# Designing a nanobody against ribosomal protein bS6

The target is the bacterial small ribosomal subunit protein bS6.

Target sequence: MTKYELTLLLPEEAEVKNIKELITILKGKIEKEDTWGKRNLAYPIKKAASAFYFHWLIDIDHGNVNELKKKLNFNEKLIRYLLLKI

Starting nanobody, numbered sequentially rather than by an antibody scheme: QVQLVESGGGLVQAGGSLRLSCAASERIESLYTVGWFRQAPGKEREFVAAIIPRLGVIDYADSVKGRFTISRDNNKNTISLQMNSLKPEDTAVYYCAARNSNRISTSPEDYDHWGQGTQVTVSS

The predicted pose of the binder on its target:
């Protein structure tokens, strides 16, 4: 298990549940959830001027990280994400 | 090690404008959170604004909201702070800082890298 910082921008708060389920399917765990609510963006992204901002600490096996990234990249509702190994 | 250099400070009359820039030794897209802080004489360093360049998420201190704008300039590889409607109480040394996390923080203690600062003086 390796620790990561996962930061998410979503158009609606409810969309986060699919990402939590994905982490569970990949045998990961969410250790800490910071929910920041709706935030303005410095630039429009996918025509959005604001988004729901989440910052999570997660544990996931390094062998599953690439699959996590692939699934996140295919999520059309996800405006943007950042994954940082810590 | 990231190095940060502020520029654009100076003397301006109240109601005027200044644009600060923070140049980084690394590409802006390699940075996580970049913040501006300021310190007036005899006071502690206080949060002004922050940006996560790769996400576009921004935050402002209440005292500057609506007057200051933080932005990134990919062409110049800088983070800028546009300061409008300046007041004498905005007089301070302004610092650019970077954090090794994509979580914005208003606490100077959470920032890992600091510039040397640039003086902003607003006269009445």
């Amino acid at each position: 298990m390796t620790k990561y910082e996962l930061t998410l921008l979503l158009p609606e708060e409810a969309e986060v549940k699919n990402i939590k389920e994905l982490i569970t399917i990949l045998k990961g765990k969410i250790e800490k959830e910071d929910t920041w609510g709706k935030r303005n963006l410095a630039y429009p992204i996918k025509k959005a001027a604001s988004a729901f901002y989440f910052h999570w600490l997660i544990d996931i096996d390094h062998g599953n990280v690439n699959e996590l990234k692939k699934k996140l990249n295919f999520n059309e509702k996800l405006i943007r994400y950042l994954l940082l190994k810590i | 090690q990231v190095q940060l250099v502020e520029s654009g400070g100076g003397l301006v009359q109240a109601g005027g404008s200044l644009r600060l820039s923070c140049a980084a030794s690394e590409r802006i897209e390699s940075l996580y959170t970049v913040g501006w802080f300021r310190q007036a004489p005899g006071k502690e360093r206080e949060f002004v604004a922050a940006i996560i360049p790769r996400l576009g998420v921004i935050d402002y201190a209440d005292s500057v909201k609506g007057r200051f704008t933080i932005s990134r300039d990919n062409n110049k590889n800088t983070i800028s702070l546009q300061m409008n409607s300046l007041k004498p109480e905005d007089t301070a040394v302004y610092y650019c800082a970077a954090r090794n996390s994509n979580r914005i923080s208003t606490s100077p203690e959470d920032y890992d890298h600091w510039g040397q600062g640039t003086q902003v003086t607003v006269s009445s």

All structures and binding changes here are computational predictions, not experimental observations.

## CDR3 around target Trp36 and Glu5

Problem: Is the predicted effect of the binder mutation R103G on affinity positive, negative, or null?

Solution: Null, or nearly so. Binder Arg103 forms a salt bridge with target Asp34 and rests against Trp36 and His55. Glycine gives these up and makes a backbone hydrogen bond to His55, which suggests that the salt bridge is dispensable or that the new bond compensates. The starting sequence remains the best design so far.

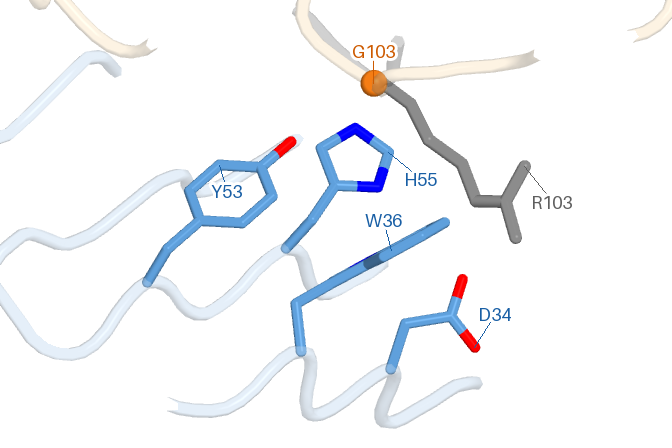
R103G beside target Asp34, Trp36, Tyr53 and His55, with the old side chain in gray, the new residue in orange and target residues in blue. Here and below, any dashes link polar atoms that lie close in one sampled model; the description keeps to bonds found in a majority of the models.

Problem: How would I104L change the modelled interaction with the target?

Solution: It would strengthen it greatly in the model. Binder Ile104 touches only target Trp36, whereas leucine also reaches Tyr53 and hydrogen-bonds to it through the backbone. Leucine branches farther from the main chain, which may help it settle against both aromatic rings. I104L is carried forward.

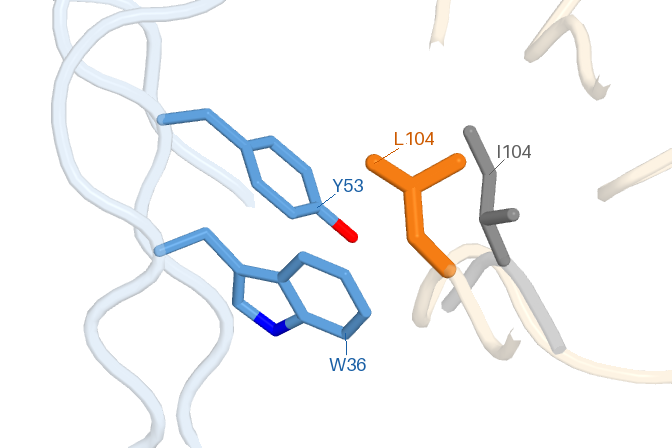
I104L with target Trp36 and Tyr53.

Problem: Does the S101Y candidate retain, exceed, or fall short of the predicted binding of the best design so far?

Solution: It falls far short. Binder Ser101 hydrogen-bonds to target Glu5, while tyrosine merely leans against it. Binder Val57 also loses contact with target Leu9. The bulky ring probably cannot put its hydroxyl where the carboxylate needs it, and serine stays.

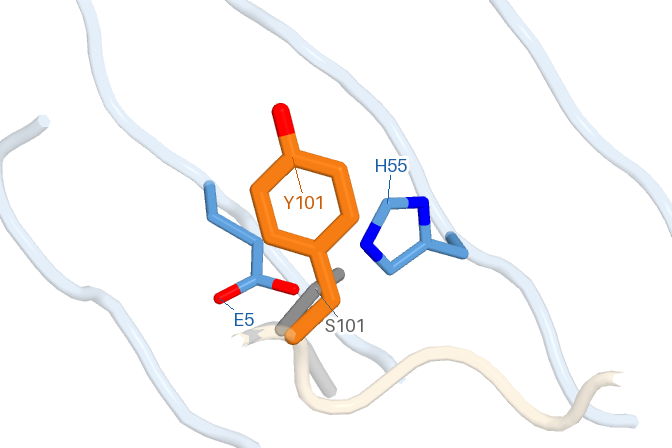
S101Y with target Glu5 and His55.

## CDR2 and CDR3 across the target's sheet and loop

Problem: Is P53V expected to have a positive, negative, or null effect on affinity?

Solution: Essentially null. In CDR2, Pro53 only grazes Tyr43 in the target's loop. With valine, the backbones of binder residues 53 and 56 hydrogen-bond to Tyr43, and binder Arg72 both bonds to it and lies against it. These extra contacts bring no clear predicted benefit, so proline stays.

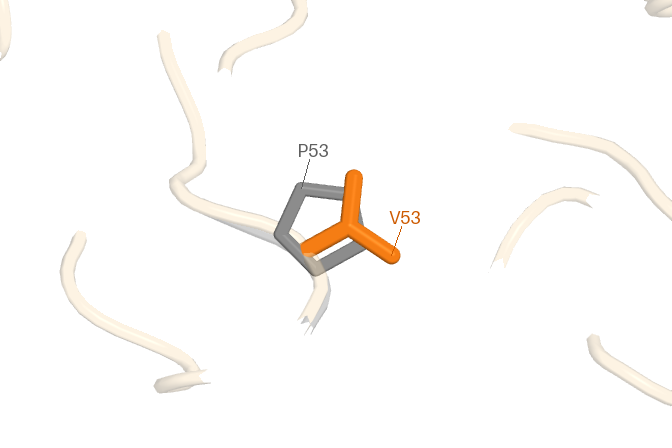
P53V, with no target residue near enough to be drawn.

Problem: How would I58L+S101G+N102F+L104F alter the interaction?

Solution: It is predicted to weaken it severely, and the candidate is dropped. Beforehand, binder Ile58 lies along target Asn40, Leu41 and Ala42, Ser101 and Asn102 bond to target Glu5, and Leu104 meets target Trp36 and Tyr53. Afterward, the nanobody cannot be placed reliably. The phenylalanines may crowd CDR3, but no single mutation can be blamed.

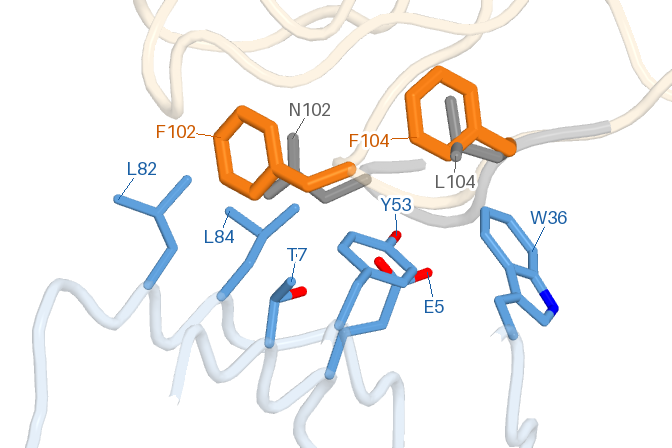
N102F+L104F with target Glu5, Thr7, Trp36, Tyr53, Leu82 and Leu84.

Problem: Would L55K match, exceed, or fall short of the best design so far in computed binding?

Solution: It falls well short. Binder Leu55 nestles among target Thr7, Leu9, Arg80 and Leu82, with a backbone hydrogen bond to Arg80. Lysine leaves no dependable binding arrangement, plausibly because it brings a positive charge into a largely nonpolar patch beside an arginine. Leucine stays.

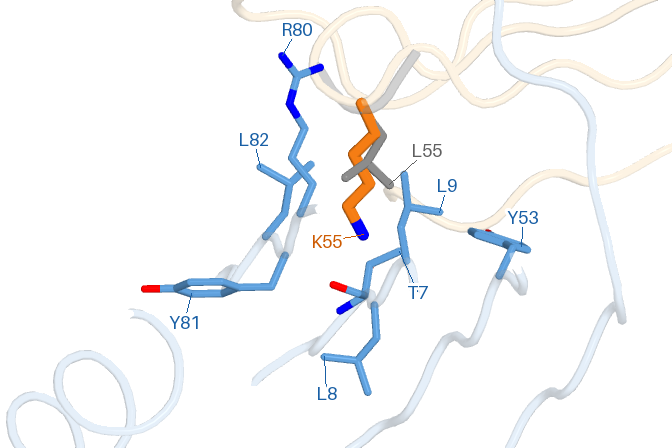
L55K laid onto the earlier design's pose, near target Thr7, Leu9, Arg80 and Leu82.

Problem: Is the computed effect of P53M+D59S+L104S+S105T on affinity positive, negative, or null?

Solution: Strongly negative, and none of the mutations is kept. Binder Pro53 and Ser105 only brush the target, but Asp59 forms a salt bridge with target Arg39, and Leu104 covers target Trp36 and Tyr53. Losing that leucine is a reasonable suspect, though the mutations arrive together and the new complex is too uncertain to inspect.

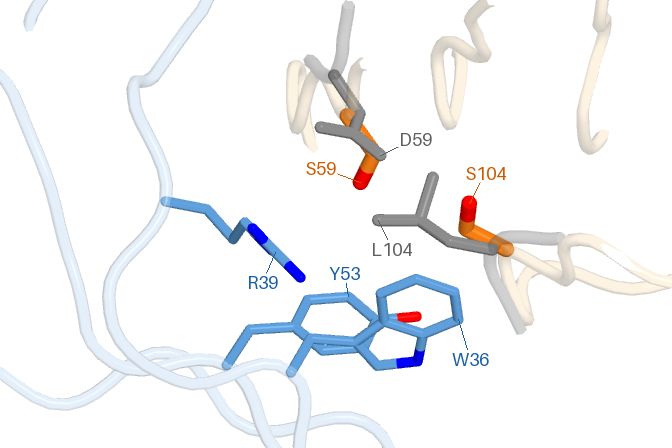
L104S+D59S with target Trp36, Arg39 and Tyr53.

Problem: What would N102K do to the interaction with the target?

Solution: It is expected to weaken it sharply. Lysine keeps the backbone hydrogen bonds that binder Asn102 makes to target Glu5 and Tyr53, but trades contact with Thr7 for Leu82 and Leu84. Binder Tyr32 meanwhile loses its contact with target Leu84. A long, charged side chain may be a poor neighbor for these leucines, and the mutation is discarded.

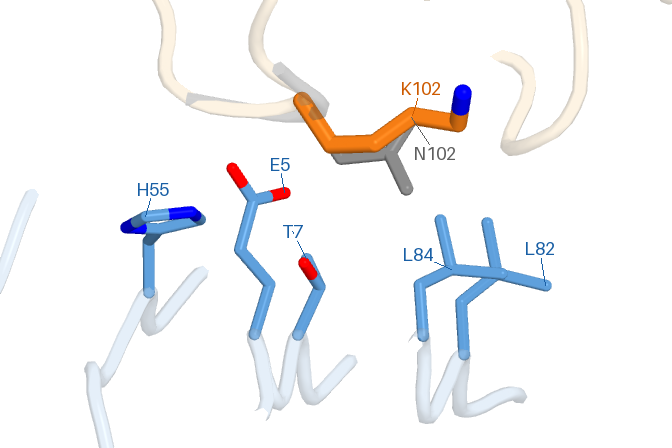
N102K with target Glu5, Thr7, His55, Leu82 and Leu84.

## CDR2 from target Leu9 to the Arg39–Tyr43 stretch

Problem: Does V57P retain, exceed, or fall short of the modelled binding of the best design so far?

Solution: It falls short. Binder Val57 contacts target Leu9, Arg39 and Tyr53, and proline exchanges Arg39 for Leu41. Binder Ile51 also gains contact with target Ala42, and the backbones of binder Pro53 and Arg54 bond to target Tyr43. These gains apparently fail to offset the altered fit, so valine stays.

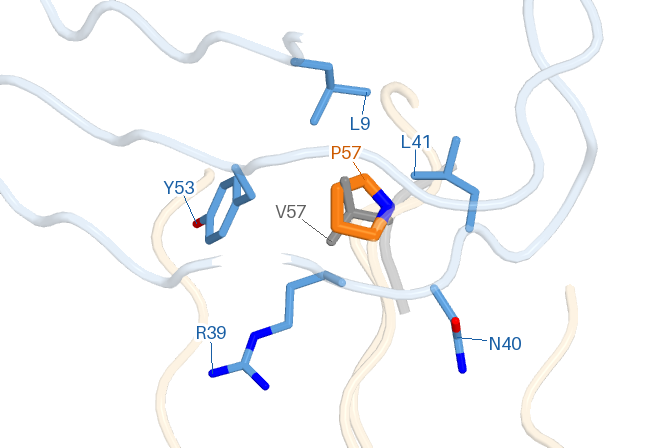
V57P with target Leu9, Arg39, Asn40, Leu41 and Tyr53.

Problem: Is the predicted effect of V57I on affinity positive, negative, or null?

Solution: Negative. Like proline, isoleucine keeps target Leu9 and Tyr53 but touches Leu41 in place of Arg39. The shared pattern suggests that this site needs valine's particular shape, perhaps for its contact with Arg39, as well as its hydrophobicity. Binder Val57 is retained.

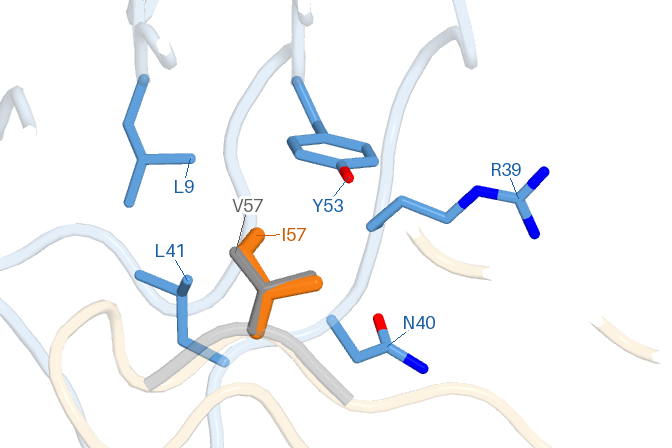
V57I with target Leu9, Arg39, Asn40, Leu41 and Tyr53.

Problem: How would L55D+N100P+L104I+S105T change the interaction?

Solution: It is predicted to weaken it greatly. The candidate has no trustworthy placement on the target and is set aside. Binder Asn100 and Ser105 have little or no target contact to lose. However, L55D puts a charge where leucine meets target Leu9 and Leu82, and L104I reverses the earlier gain at target Tyr53. Both may contribute, as may proline's constraint on CDR3.

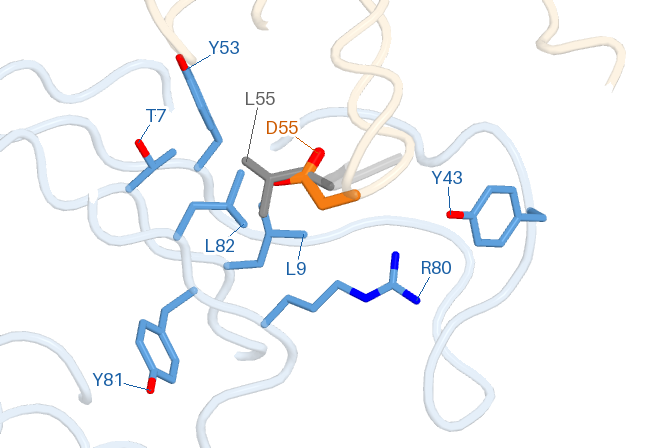
L55D laid onto the earlier design's pose, near target Thr7, Leu9, Arg80 and Leu82.

Problem: Is E29S+I52V+I58T+D59N expected to retain, exceed, or fall short of the binding of the best design so far?

Solution: It exceeds it in the prediction, and all four mutations are carried forward. Binder Thr58 keeps isoleucine's main-chain pairing with target Asn40 and its contact with Ala42, while replacing packing against Asn40 and Leu41 with a hydrogen bond to the Asn40 backbone. Binder Asn59 turns the salt bridge with target Arg39 into a hydrogen bond and also touches Trp36.

Binder residue 52 leaves target Tyr53 and only skims Leu82, while residue 29 has no lasting contact in either form. The binder backbone from 53 to 55 gains hydrogen bonds to target Tyr43, and binder Val57 loses target Leu9. Better polar pairing along this edge could explain the gain, but no mutation is tested alone.

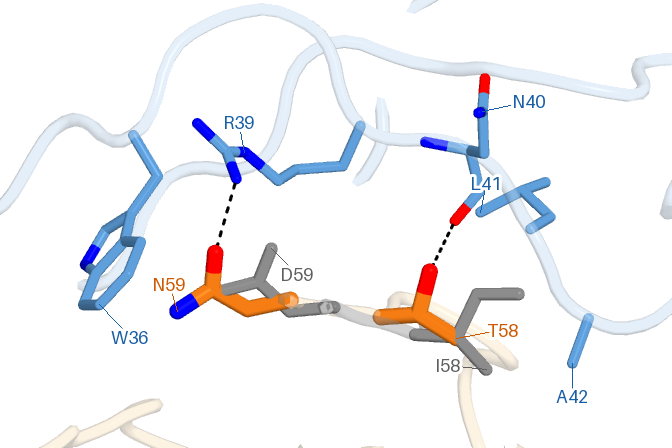
I58T+D59N with target Trp36, Arg39, Asn40, Leu41 and Ala42.

## CDR3 against the target's aromatic rings and leucines

Problem: Is the modelled effect of L104V on affinity positive, negative, or null?

Solution: Negative, so leucine stays. Valine preserves the contacts with target Trp36 and Tyr53, including the backbone hydrogen bond, so local contacts do not explain the drop. Elsewhere, binder Thr58 loses its main-chain pairing with target Asn40, while binder Val57 and Arg103 pick up target Leu9 and Trp36, respectively. The shorter side chain may shift how the nanobody sits.

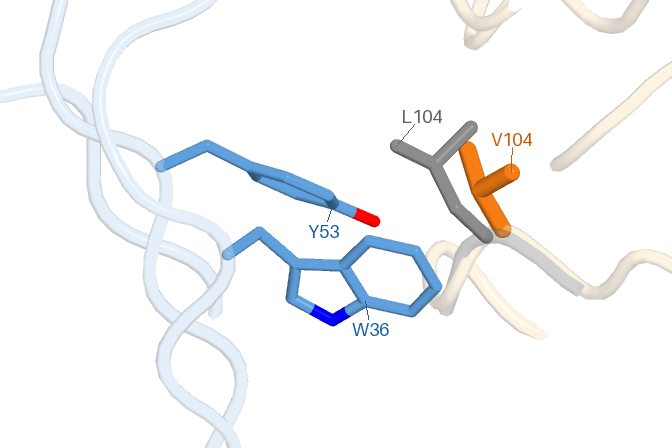
L104V with target Trp36 and Tyr53.

Problem: How would N102P affect the interaction with the target?

Solution: It is predicted to strengthen it, and N102P is carried forward. Proline gives up asparagine's hydrogen bonds to target Glu5 and its contact with Thr7, keeps Leu82 and the backbone bond to Tyr53, and adds Leu84. Lysine also reaches these leucines, so the advantage probably lies in proline's compact, uncharged ring or its rigidity.

CDR2 adjusts too. Binder Leu55 gains a backbone bond to target Arg80 and contact with Tyr81, and binder Val57 regains target Leu9. Binder Pro53 and Arg54 lose their backbone bonds to target Tyr43, and Arg54 also loses its bond to target Arg80.

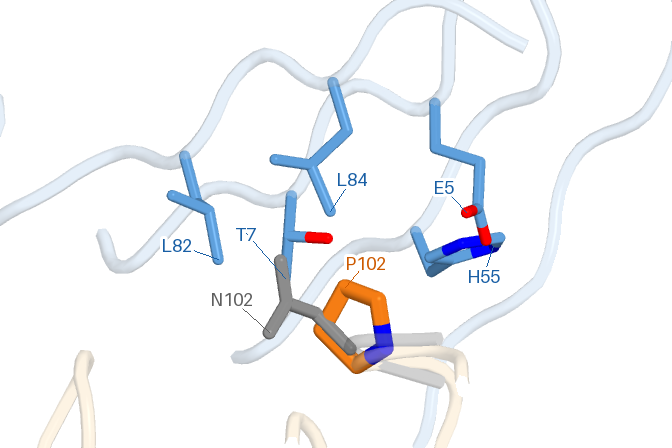
N102P with target Glu5, Thr7, His55, Leu82 and Leu84.

## Around the target's Arg80–Leu84 strand and Ala42

Problem: In this background, does L55K retain, exceed, or fall short of the predicted binding of the best design so far?

Solution: It falls far short again. Binder Leu55 now lies against target Thr7, Arg80, Tyr81 and Leu82, and with lysine the model settles on no convincing complex. The same result in two backgrounds supports a preference for a nonpolar side chain here. Leucine stays.

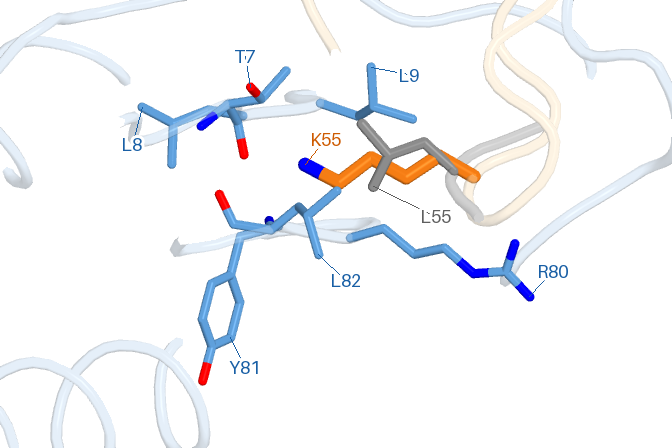
L55K laid onto the earlier design's pose, near target Thr7, Arg80, Tyr81 and Leu82.

Problem: Is the expected effect of I51F on affinity positive, negative, or null?

Solution: Roughly null. Binder Ile51 scarcely reaches target Ala42, and phenylalanine makes fuller contact. An alanine may offer too little surface for that to matter, and the mutation is not adopted.

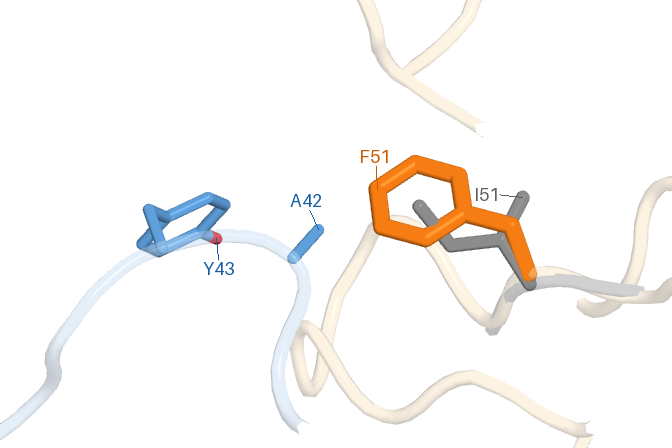
I51F with target Ala42 and Tyr43.

Problem: How would Y32G+R54E+T58I+P102S change the interaction?

Solution: It is computed to weaken it greatly, and the candidate is dropped. Binder Gly32 loses tyrosine's contact with target Leu84. Binder Ser102 trades proline's contacts with target Leu82 and Leu84 for hydrogen bonds to Glu5 and Thr7. Binder Ile58 packs more widely but lacks threonine's side-chain bond to target Asn40.

Binder Glu54 stays against target Leu82 and gains a backbone bond to Arg80, while binder Leu55 loses its own and binder Thr106 leaves target Trp36. Uncovering Leu84 may be costly, but the mutations' effects cannot be separated.

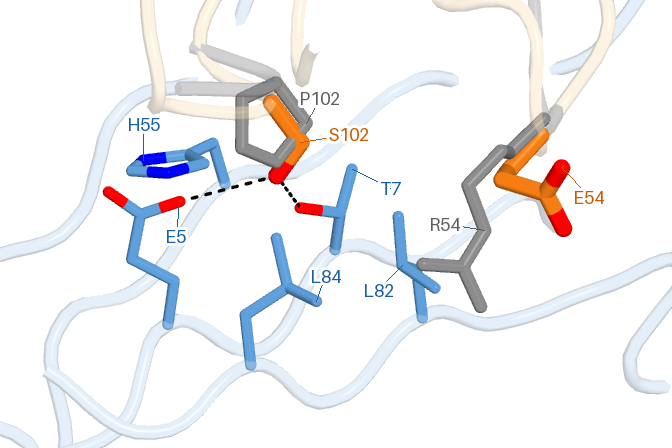
P102S+R54E with target Glu5, Thr7, His55, Leu82 and Leu84.

## What this target wants from a binder

The best design overall carries E29S+I52V+I58T+D59N+N102P+I104L. It is predicted to bind far better than the starting nanobody, and its interface is modelled with confidence.

Final sequence: QVQLVESGGGLVQAGGSLRLSCAASERISSLYTVGWFRQAPGKEREFVAAIVPRLGVTNYADSVKGRFTISRDNNKNTISLQMNSLKPEDTAVYYCAARNSPRLSTSPEDYDHWGQGTQVTVSS

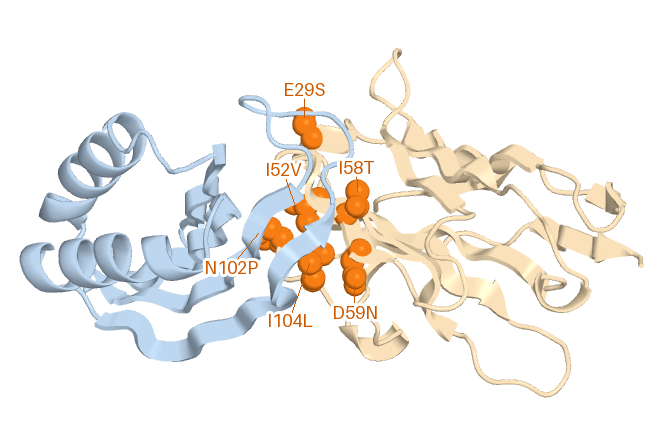
The final complex, with the target in pale blue, the binder in pale orange and side chains that differ from the start as orange spheres.

The predictions favor nonpolar side chains of specific shapes across the target's sheet. Binder Leu104 covers target Trp36 and Tyr53, binder Leu55 sits by target Thr7 and Leu82, and binder Val57 fits among target Leu9, Arg39 and Tyr53. Binder Pro102 joins Tyr32 against target Leu84.

Around this core, they favor small polar residues: binder Ser101 for target Glu5 and, on evidence from a combined change only, binder Thr58 and Asn59 for target Asn40 and Arg39. Binder positions 51, 53 and 103 each tolerate the replacement tried alone there.

They disfavor lysine at binder positions 55 and 102, tyrosine at 101, isoleucine or proline at 57, and valine or isoleucine at 104. On this surface, predicted binding seems to depend more on how well a side chain fits than on how many contacts it adds.